The target is a glutaredoxin domain-containing protein from Candidatus Omnitrophica bacterium 4484_70.2.

Target sequence: MTNLKKDIYLKLMEEIILFSGEGCPACDEVKKHLKNPSRIKIVDVTKDEDYARLAFENDILAIPTVAIKTSDGIKKCELKFEGNTVKAKCGNKEIIL

Starting antibody Fv, numbered sequentially along each chain: VH: EVQLVESGGGLVKPGGSLRLSCAASGFTFGNYAYSWVRQTPEKRLEWVATIWFGGSITYFPDSVQGRFTISRDNAKNSLYLQMNSLRAEDTAVYYCARLYQSNGDEEGFSWGQGTTVTVSS VL: DIVMTQTPLSLSVTPGQPASISCKSSQSLVKSDGDNRLNWYLQKPGQSPQLLIYLASKRASGVPDRFSGSGSGTDFTLKISRVEAEDVGVYYCLQSYSLLRTFGGGTKVEIK

In silico complex, binder last:
């Protein structure tokens, strides 16, 4: 299996999105503590109208908010700090961010 | 503590205008979407405006579209509702509401004490 | 607009007895994820509405287990297994299926 084929497979399983924006200290704290920033799509709902609309259409009522995008839609996660580690609890699943 | 304080209500004749203000404290204002919700004398709750992060996305029901404008000033921790061409059916207590979410998909809102708008001849 | 019809308009309940409130929507509130976009709120005197139930059947944080929600599609029910004095107020259902969020007309619950 080629690396490109593997990358496509992983993207089709889950996409982790951090909804953020400018002038958001709590967003900055999350970004500082990311262990795997290359796995997380960070979007700016204050500058990019397409992402602001995505947040609006999926009832993202506050930032920062972490969500998982799958073929079935967007699932919002509970964001938690444990020491210098930030985690997302998405239903029964926890992800170290 | 989350605090929202509405002001600017009063008595106005049909066709008149009012500007409502909402001062927020106890949280980071810019991190939330906000709504104006009104409660009629019959105790019905009606959503009348929502403003999204940054302020460029706004949303209104048909009953007030074109007459009401919502704005936010994140630097002043303030939300505004400009109401024009007021009608008797706009009579209500107006609340500014912070929209929030917890546990990922649990959503709610909190509001202040409200400001009363009365539209009559 | 999605019309939300709530019954009864009021309930007078003996303490410790059950209460039941109905909410009907003019269209289905089920989204593609299988969840119903229907919430229940309690407005106590002088307070903002407090979330009780979300996604039709899930209790919000800190809400006692005497509150339960059920139903699917267009028909939803809030039940209080034993009404207490602190439960008095006006109950509202709210649909979040559409961008035009709409409330039910409210149900006043009081102790007799």
């Amino acid at each position: 299996m080629t690396n490109l084929k593997k990358d496509i497979y992983l993207k089709l399983m889950e996409e982790i999105i951090l909804f953020s924006g400018e002038g958001c200290p709590a967003c900055d704290e999350v970004k500082k503590h990311l262990k795997n920033p290359s796995r997380i799509k960070i979007v700016d709902v204050t500058k990019d109208e397409d992402y602001a609309r995505l947040a609006f259409e999926n009832d993202i009522l506050a930032i920062p908010t972490v969500a998982i995008k799958t073929s079935d839609g967007i699932k919002k996660c509970e964001l938690k700090f444990e020491g210098n580690t930030v985690k997302a609890k998405c239903g029964n699943k926890e992800i170290i961010l | 503590e989350v605090q929202l304080v509405e002001s600017g209500g009063g008595l106005v004749k049909p066709g008149g205008s009012l500007r409502l203000s909402c001062a927020a404290s106890g949280f980071t204002f810019g991190n939330y979407a906000y709504s104006w919700v009104r409660q009629t004398p019959e105790k019905r709750l009606e959503w009348v405006a929502t403003i999204w992060f940054g302020g460029s996305i706004t949303y209104f029901p048909d009953s007030v579209q074109g007459r009401f404008t919502i704005s936010r000033d994140n630097a002043k921790n303030s939300l505004y509702l400009q109401m024009n061409s007021l009608r008797a059916e706009d009579t209500a207590v107006y609340y500014c509401a912070r929209l929030y979410q917890s546990n990922g998909d649990e959503e709610g809102f909190s509001w202040g004490q409200g400001t009363t708008v009365t539209v009559s001849s | 607009d999605i019309v939300m019809t709530q019954t009864p308009l009021s309930l007078s309940v003996t303490p410790g007895q059950p209460a039941s409130i109905s909410c009907k929507s003019s269209q289905s509130l089920v989204k593609s994820d299988g969840d119903n976009r229907l919430n229940w709120y309690l407005q106590k005197p002088g307070q903002s509405p407090q979330l009780l139930i979300y996604l039709a059947s899930k209790r919000a944080s800190g809400v006692p287990d005497r509150f339960s929600g059920s139903g699917s599609g267009t028909d939803f029910t809030l039940k209080i297994s034993r009404v207490e004095a602190e439960d008095v107020g006006v109950y509202y259902c709210l649909q979040s299926y559409s961008l035009l969020r709409t409330f039910g007309g409210g149900t006043k619950v009081e102790i007799k």

All structures and effects on binding described here are computational predictions, not measurements.

With heavy-chain W52A/Q101N in place, the binder is predicted to bind better than the starting design. In CDR-H2, Trp52 lies against target Phe56 and Leu61, whereas alanine makes no steady contact and heavy-chain Ala33 and Thr50 now reach Phe56. In CDR-H3, Asn101 keeps the glutamine's hydrogen bond to the target Leu61 backbone and adds one to the Asp59 backbone. Shorter side chains may let the surfaces settle together, although neither substitution can be credited alone. This design becomes the template, the best design so far, on which further substitutions are made.

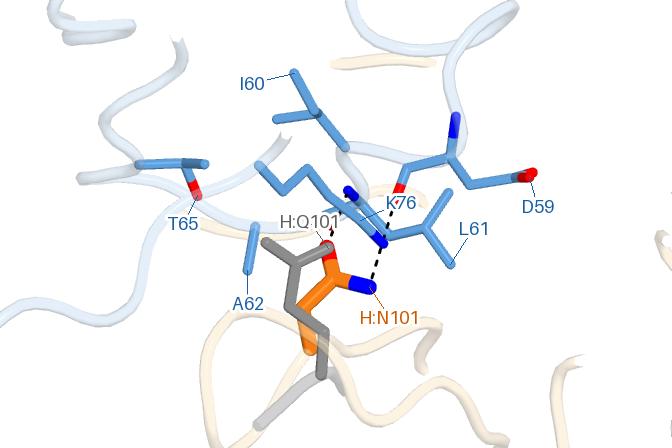
Heavy-chain Q101N beside target Asp59, Leu61 and Ala62, with the old side chain in gray, the new one in orange and target residues in blue. Only one of the repeated predictions is pictured each time, with dashes for its possible hydrogen bonds; the discussion ignores those that don't recur across predictions.

For heavy-chain Y59L, the computed verdict is neutral. This CDR-H2 tyrosine rests on target Phe56, a contact that leucine does not hold. Nearby heavy-chain Ile57 picks up Phe56, which may compensate. The template keeps Tyr59.

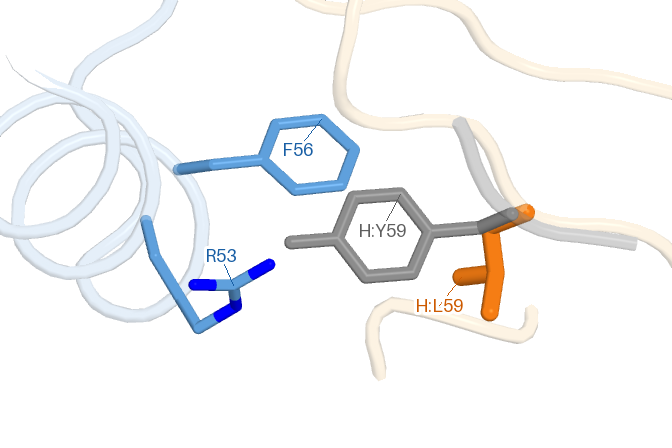
Heavy-chain Y59L with target Arg53 and Phe56.

Engineered into the template, light-chain R37Y is predicted to preserve binding. The CDR-L1 arginine forms a salt bridge with target Asp59, while the uncharged tyrosine only grazes Asp59 and Lys76. Heavy-chain Asn101 also trades its hydrogen bond to the target Asp59 backbone for bonds to Thr65 and the Ala62 backbone, perhaps offsetting the loss. Arg37 stays.

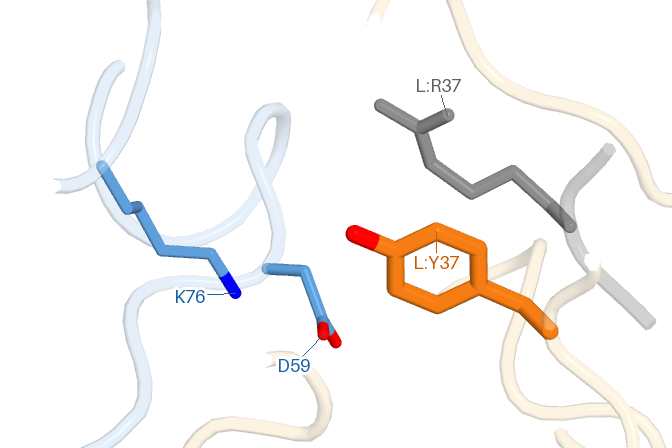
Light-chain R37Y with target Asp59 and Lys76.

The heavy-chain L99I substitution reduces predicted affinity. In CDR-H3, Leu99 touches both target Phe56 and Leu61, but isoleucine reaches only Leu61, and heavy-chain Asn101 loses its packing and hydrogen bond there. Branching next to the backbone probably suits this site poorly, even with hydrophobicity unchanged. Leucine is retained.

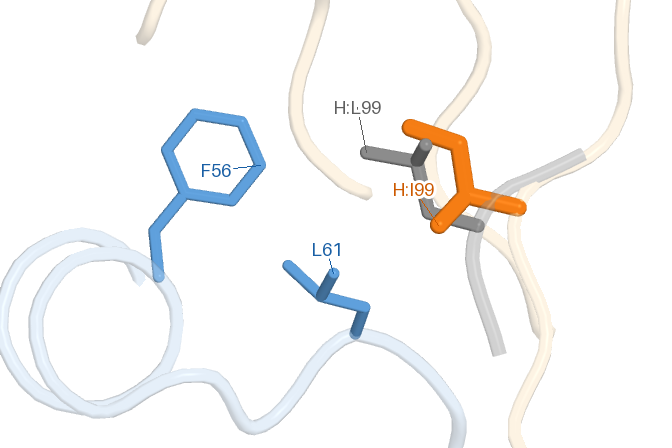
Heavy-chain L99I with target Phe56 and Leu61.

The heavy-chain F53W/G104V design roughly matches the template in predicted binding. In CDR-H2, Phe53 covers target Val45, Leu61, Ala62 and Ile63, and tryptophan extends this to Ala52, Ala55, Phe56 and Ile60. Val104 in CDR-H3 packs against target Cys77 and Glu78, where glycine makes little contact. Heavy-chain Asn101, however, loses its bond to the target Asp59 backbone. The broader contact brings no net benefit, and neither substitution is kept.

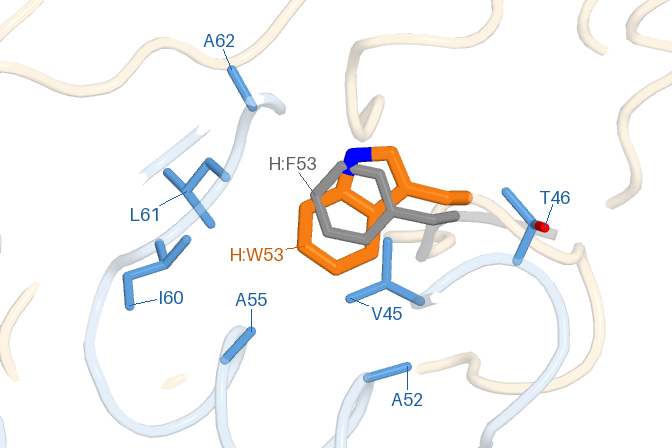
Heavy-chain F53W with target Val45, Ala52, Ala55 and Ile60 to Ala62.

The heavy-chain N31F variant's predicted affinity decreases. Both residues at this CDR-H1 position touch target Cys24 and Ile63 and form a backbone-to-backbone hydrogen bond with Ile63; phenylalanine also reaches Gly23. The contacts do not explain the decline, though a bulky nonpolar ring may sit poorly against these loops. The template is unchanged.

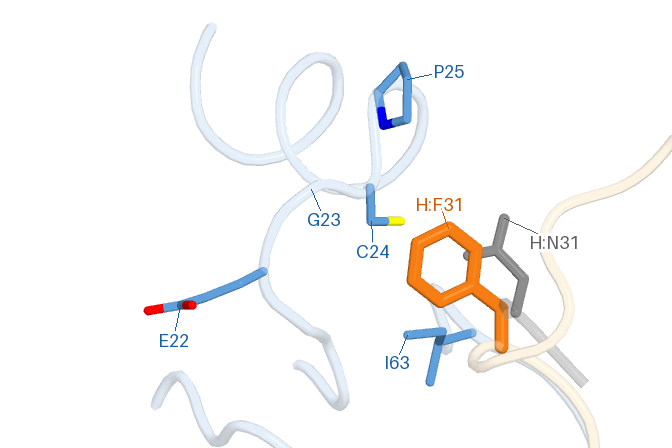
Heavy-chain N31F with target Glu22 to Pro25 and Ile63.

With heavy-chain Y32F, the binder is expected to bind about as well as the template. Either CDR-H1 ring rests against target Ala62, suggesting that the hydroxyl contributes little. Tyrosine remains.

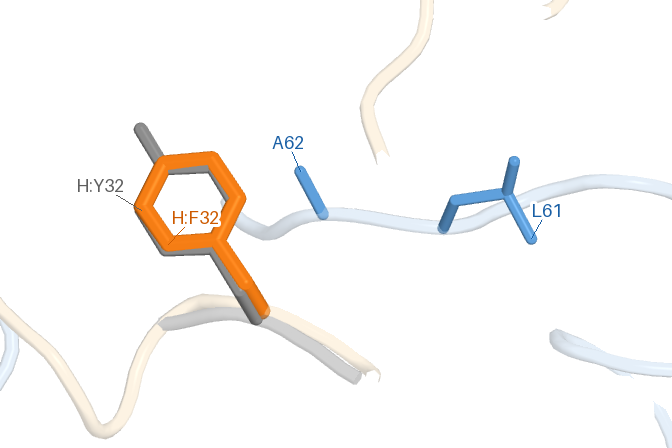
Heavy-chain Y32F with target Leu61 and Ala62.

For heavy-chain G54S, the computed verdict is a loss. This CDR-H2 glycine just brushes target Thr46, and serine only skims Val45, Glu49 and Ala52. Meanwhile, heavy-chain Ile57 loses target Glu49 and light-chain Leu99 loses target Glu57. The small polar side chain seems to disturb the fit without supplying firm contact in return, and it is not adopted.

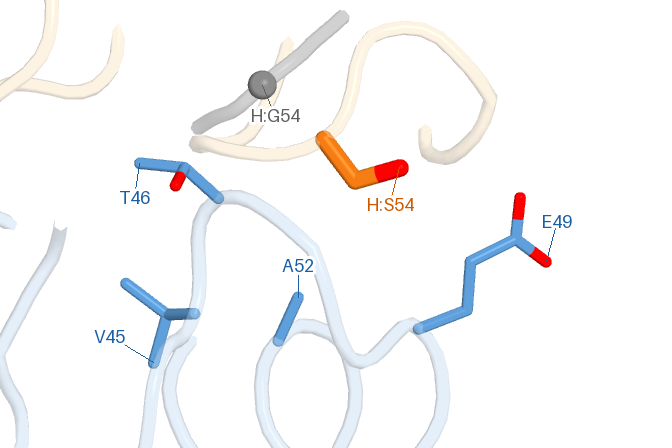
Heavy-chain G54S with target Val45, Thr46, Glu49 and Ala52.

Introduced together, heavy-chain N31S and light-chain L99K tighten predicted binding. Ser31 gives up target Cys24 but keeps the backbone bond to Ile63, while heavy-chain Thr28 gains target Pro25 and heavy-chain Phe53 gains target Ile60. In CDR-L3, Lys99 lies against target Phe56 and Glu57, as leucine does. Its positive charge may suit the glutamate, although no salt bridge is seen. The contributions cannot be separated, and both substitutions enter the template.

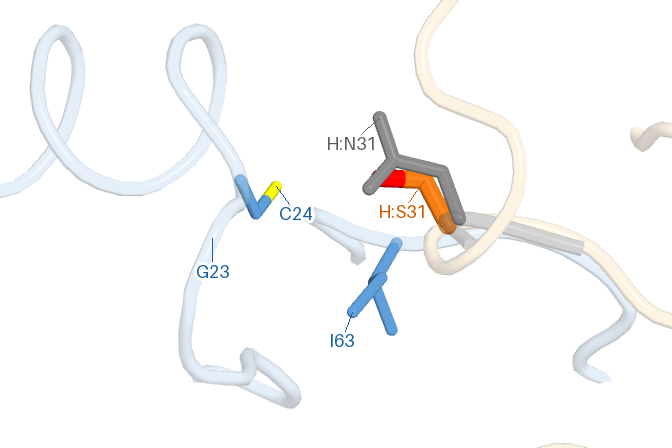
Heavy-chain N31S with target Gly23, Cys24 and Ile63.

The heavy-chain G54L substitution enhances predicted affinity. Where glycine hardly meets target Val45 and Thr46, leucine packs against Thr46 and the helical residues Glu49 and Ala52. Heavy-chain Ser31 loses its packing on target Ile63 but keeps the backbone bond. The contrast with serine suggests that position 54 has room for a side chain and rewards one long and nonpolar enough to lie on the helix. Leu54 is carried forward.

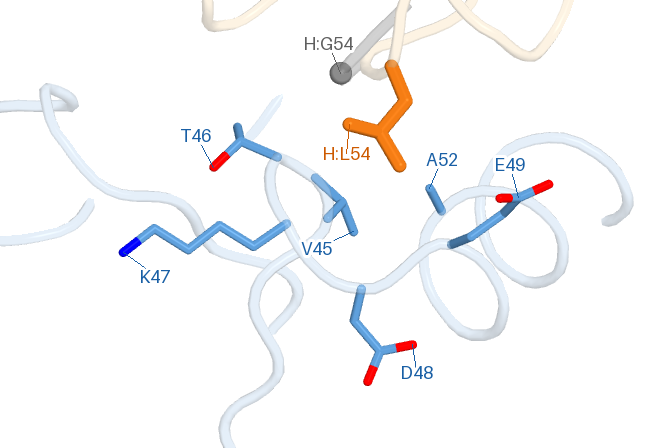
Heavy-chain G54L with target Val45 to Glu49 and Ala52.

The heavy-chain F53I design outperforms the template in predicted binding. Isoleucine gives up target Ile60 but holds Val45, Leu61, Ala62 and Ile63. Heavy-chain Ala33 now packs against target Leu61, and heavy-chain Ile57 against target Phe56. A compact hydrophobic residue apparently fills this site while letting its neighbors approach. Together with the tryptophan design, this suggests that fit matters more here than size. Ile53 joins the template.

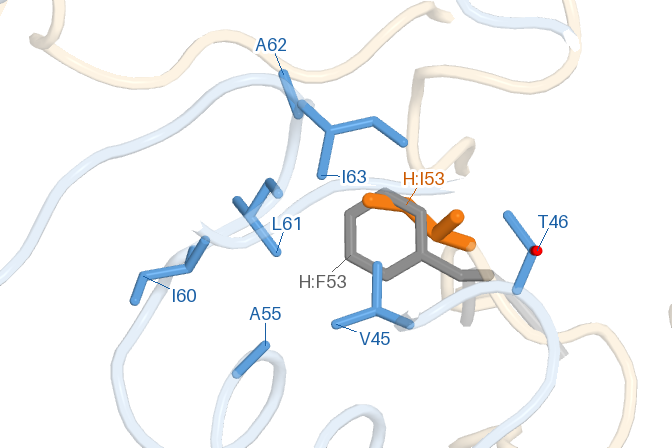
Heavy-chain F53I with target Val45, Ala55 and Ile60 to Ile63.

The heavy-chain N101R variant's predicted affinity is maintained. In this template, Asn101 makes only glancing contact with target Asp59, Leu61, Ala62, Thr65 and Lys76, and arginine makes no steady contact at all. With the earlier hydrogen bonds already absent, there is probably little to lose. Asn101 stays.

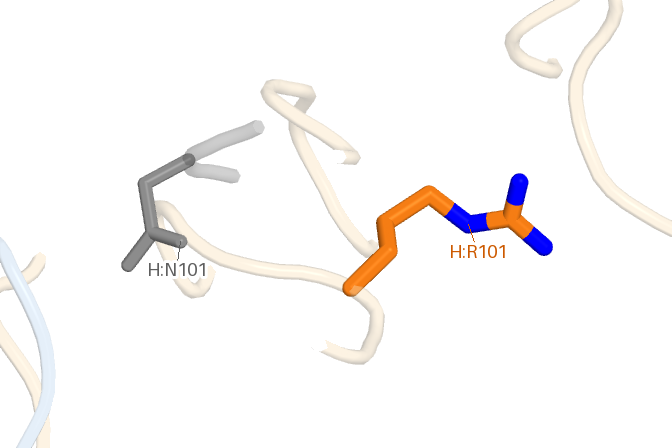
Heavy-chain N101R, with the old binder laid onto the new pose and no target residue close enough to be drawn.

With heavy-chain L54M and light-chain S96N in place, predicted binding is about the same. Methionine keeps the leucine's contacts and adds target Lys47 and Asp48, while Asn96 in CDR-L3 loses the serine's faint contact with target Asp59. Elsewhere, heavy-chain Asn103 bonds to the target Lys76 backbone, but heavy-chain Asp105 approaches the like charge of target Glu78. These effects may cancel, and neither substitution is adopted.

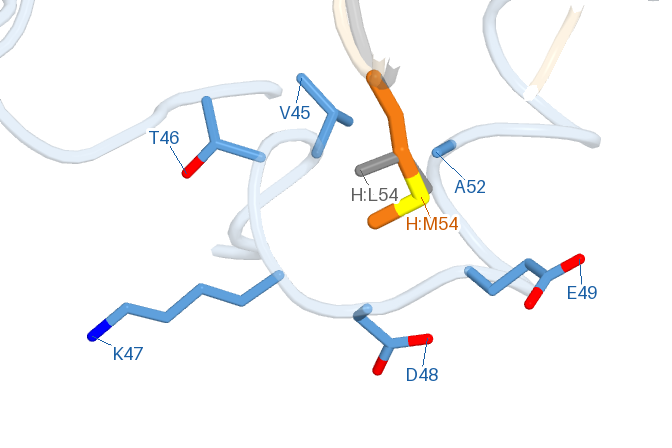
Heavy-chain L54M with target Val45 to Glu49 and Ala52.

For light-chain K31R, the computed verdict is neutral. This CDR-L1 lysine forms a salt bridge with target Asp59, whereas arginine only brushes Glu57 and Asp59. Keeping a positive charge near these acidic residues may be sufficient. Lys31 is retained.

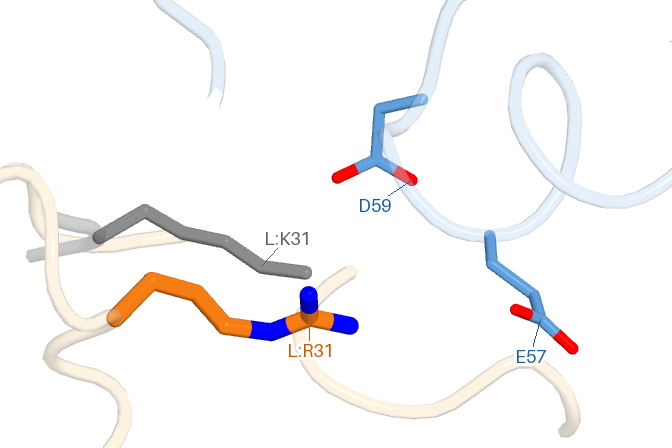
Light-chain K31R with target Glu57 and Asp59.

Placed in the template, heavy-chain N103H preserves predicted binding. The CDR-H3 asparagine scarcely reaches target Glu78, and histidine makes similarly light contact with Cys77 and Glu78. The position appears peripheral, and asparagine remains.

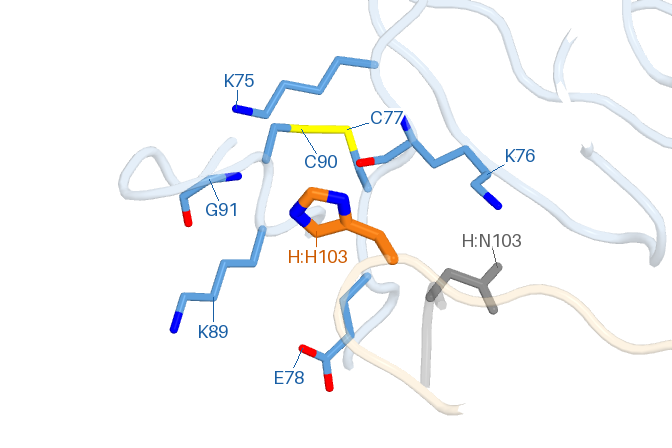
Heavy-chain N103H near target Lys75 to Glu78, with the old binder laid onto the new pose.

The heavy-chain L99F substitution is neutral with respect to predicted affinity. Both side chains pack against target Leu61. With phenylalanine, heavy-chain Asn101 also meets target Ala62 and light-chain Arg101 forms a salt bridge with target Asp59, without net benefit. Like leucine, phenylalanine is unbranched at its beta carbon, which may explain why it is tolerated where isoleucine, in an earlier template, is not. Leu99 stays.

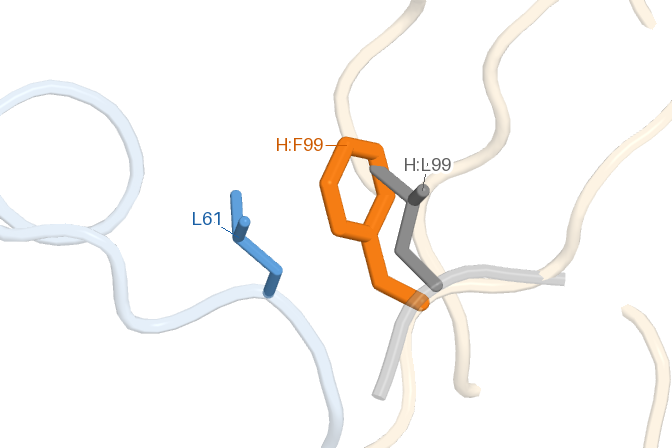
Heavy-chain L99F with target Leu61.

The best design overall therefore combines heavy-chain N31S/W52A/F53I/G54L/Q101N with light-chain L99K. It is predicted to bind far better than the starting design, and its interface is modelled with confidence.

Final sequence: VH: EVQLVESGGGLVKPGGSLRLSCAASGFTFGSYAYSWVRQTPEKRLEWVATIAILGSITYFPDSVQGRFTISRDNAKNSLYLQMNSLRAEDTAVYYCARLYNSNGDEEGFSWGQGTTVTVSS VL: DIVMTQTPLSLSVTPGQPASISCKSSQSLVKSDGDNRLNWYLQKPGQSPQLLIYLASKRASGVPDRFSGSGSGTDFTLKISRVEAEDVGVYYCLQSYSKLRTFGGGTKVEIK

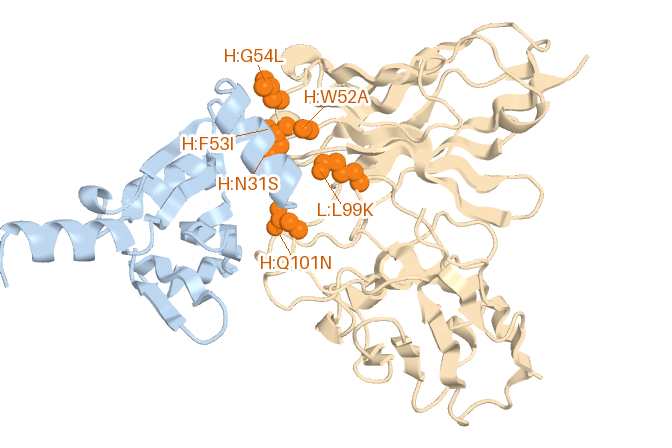
The final complex, with the target in pale blue, the binder in pale orange and side chains that differ from the start as orange spheres.

The predictions favor a binder that pairs with the backbone of the target's Leu61 to Ile63 loop and covers the adjacent helix with well-fitted, mostly nonpolar side chains. Heavy-chain Ser31 and Ala33, both small, supply the backbone hydrogen bonds, and an aromatic residue at heavy-chain 32 rests on target Ala62. Heavy-chain 53 is best as a compact isoleucine against target Val45 and the loop, while 54 favors a longer nonpolar residue such as leucine across target Thr46, Glu49 and Ala52. Leucine or phenylalanine at heavy-chain 99 covers target Leu61.

Target Phe56 is shared by heavy-chain Thr50, Ala52, Ile57 and Tyr59 and light-chain Lys99. Positive light-chain residues complement target Glu57 and Asp59, although the individual salt bridges tested appear dispensable. In the heavy chain, the predictions argue against a bulky ring at 31, serine at 54 and beta-branched isoleucine at 99, and they show no net reward for the larger side chains tried at 101, 103 and 104.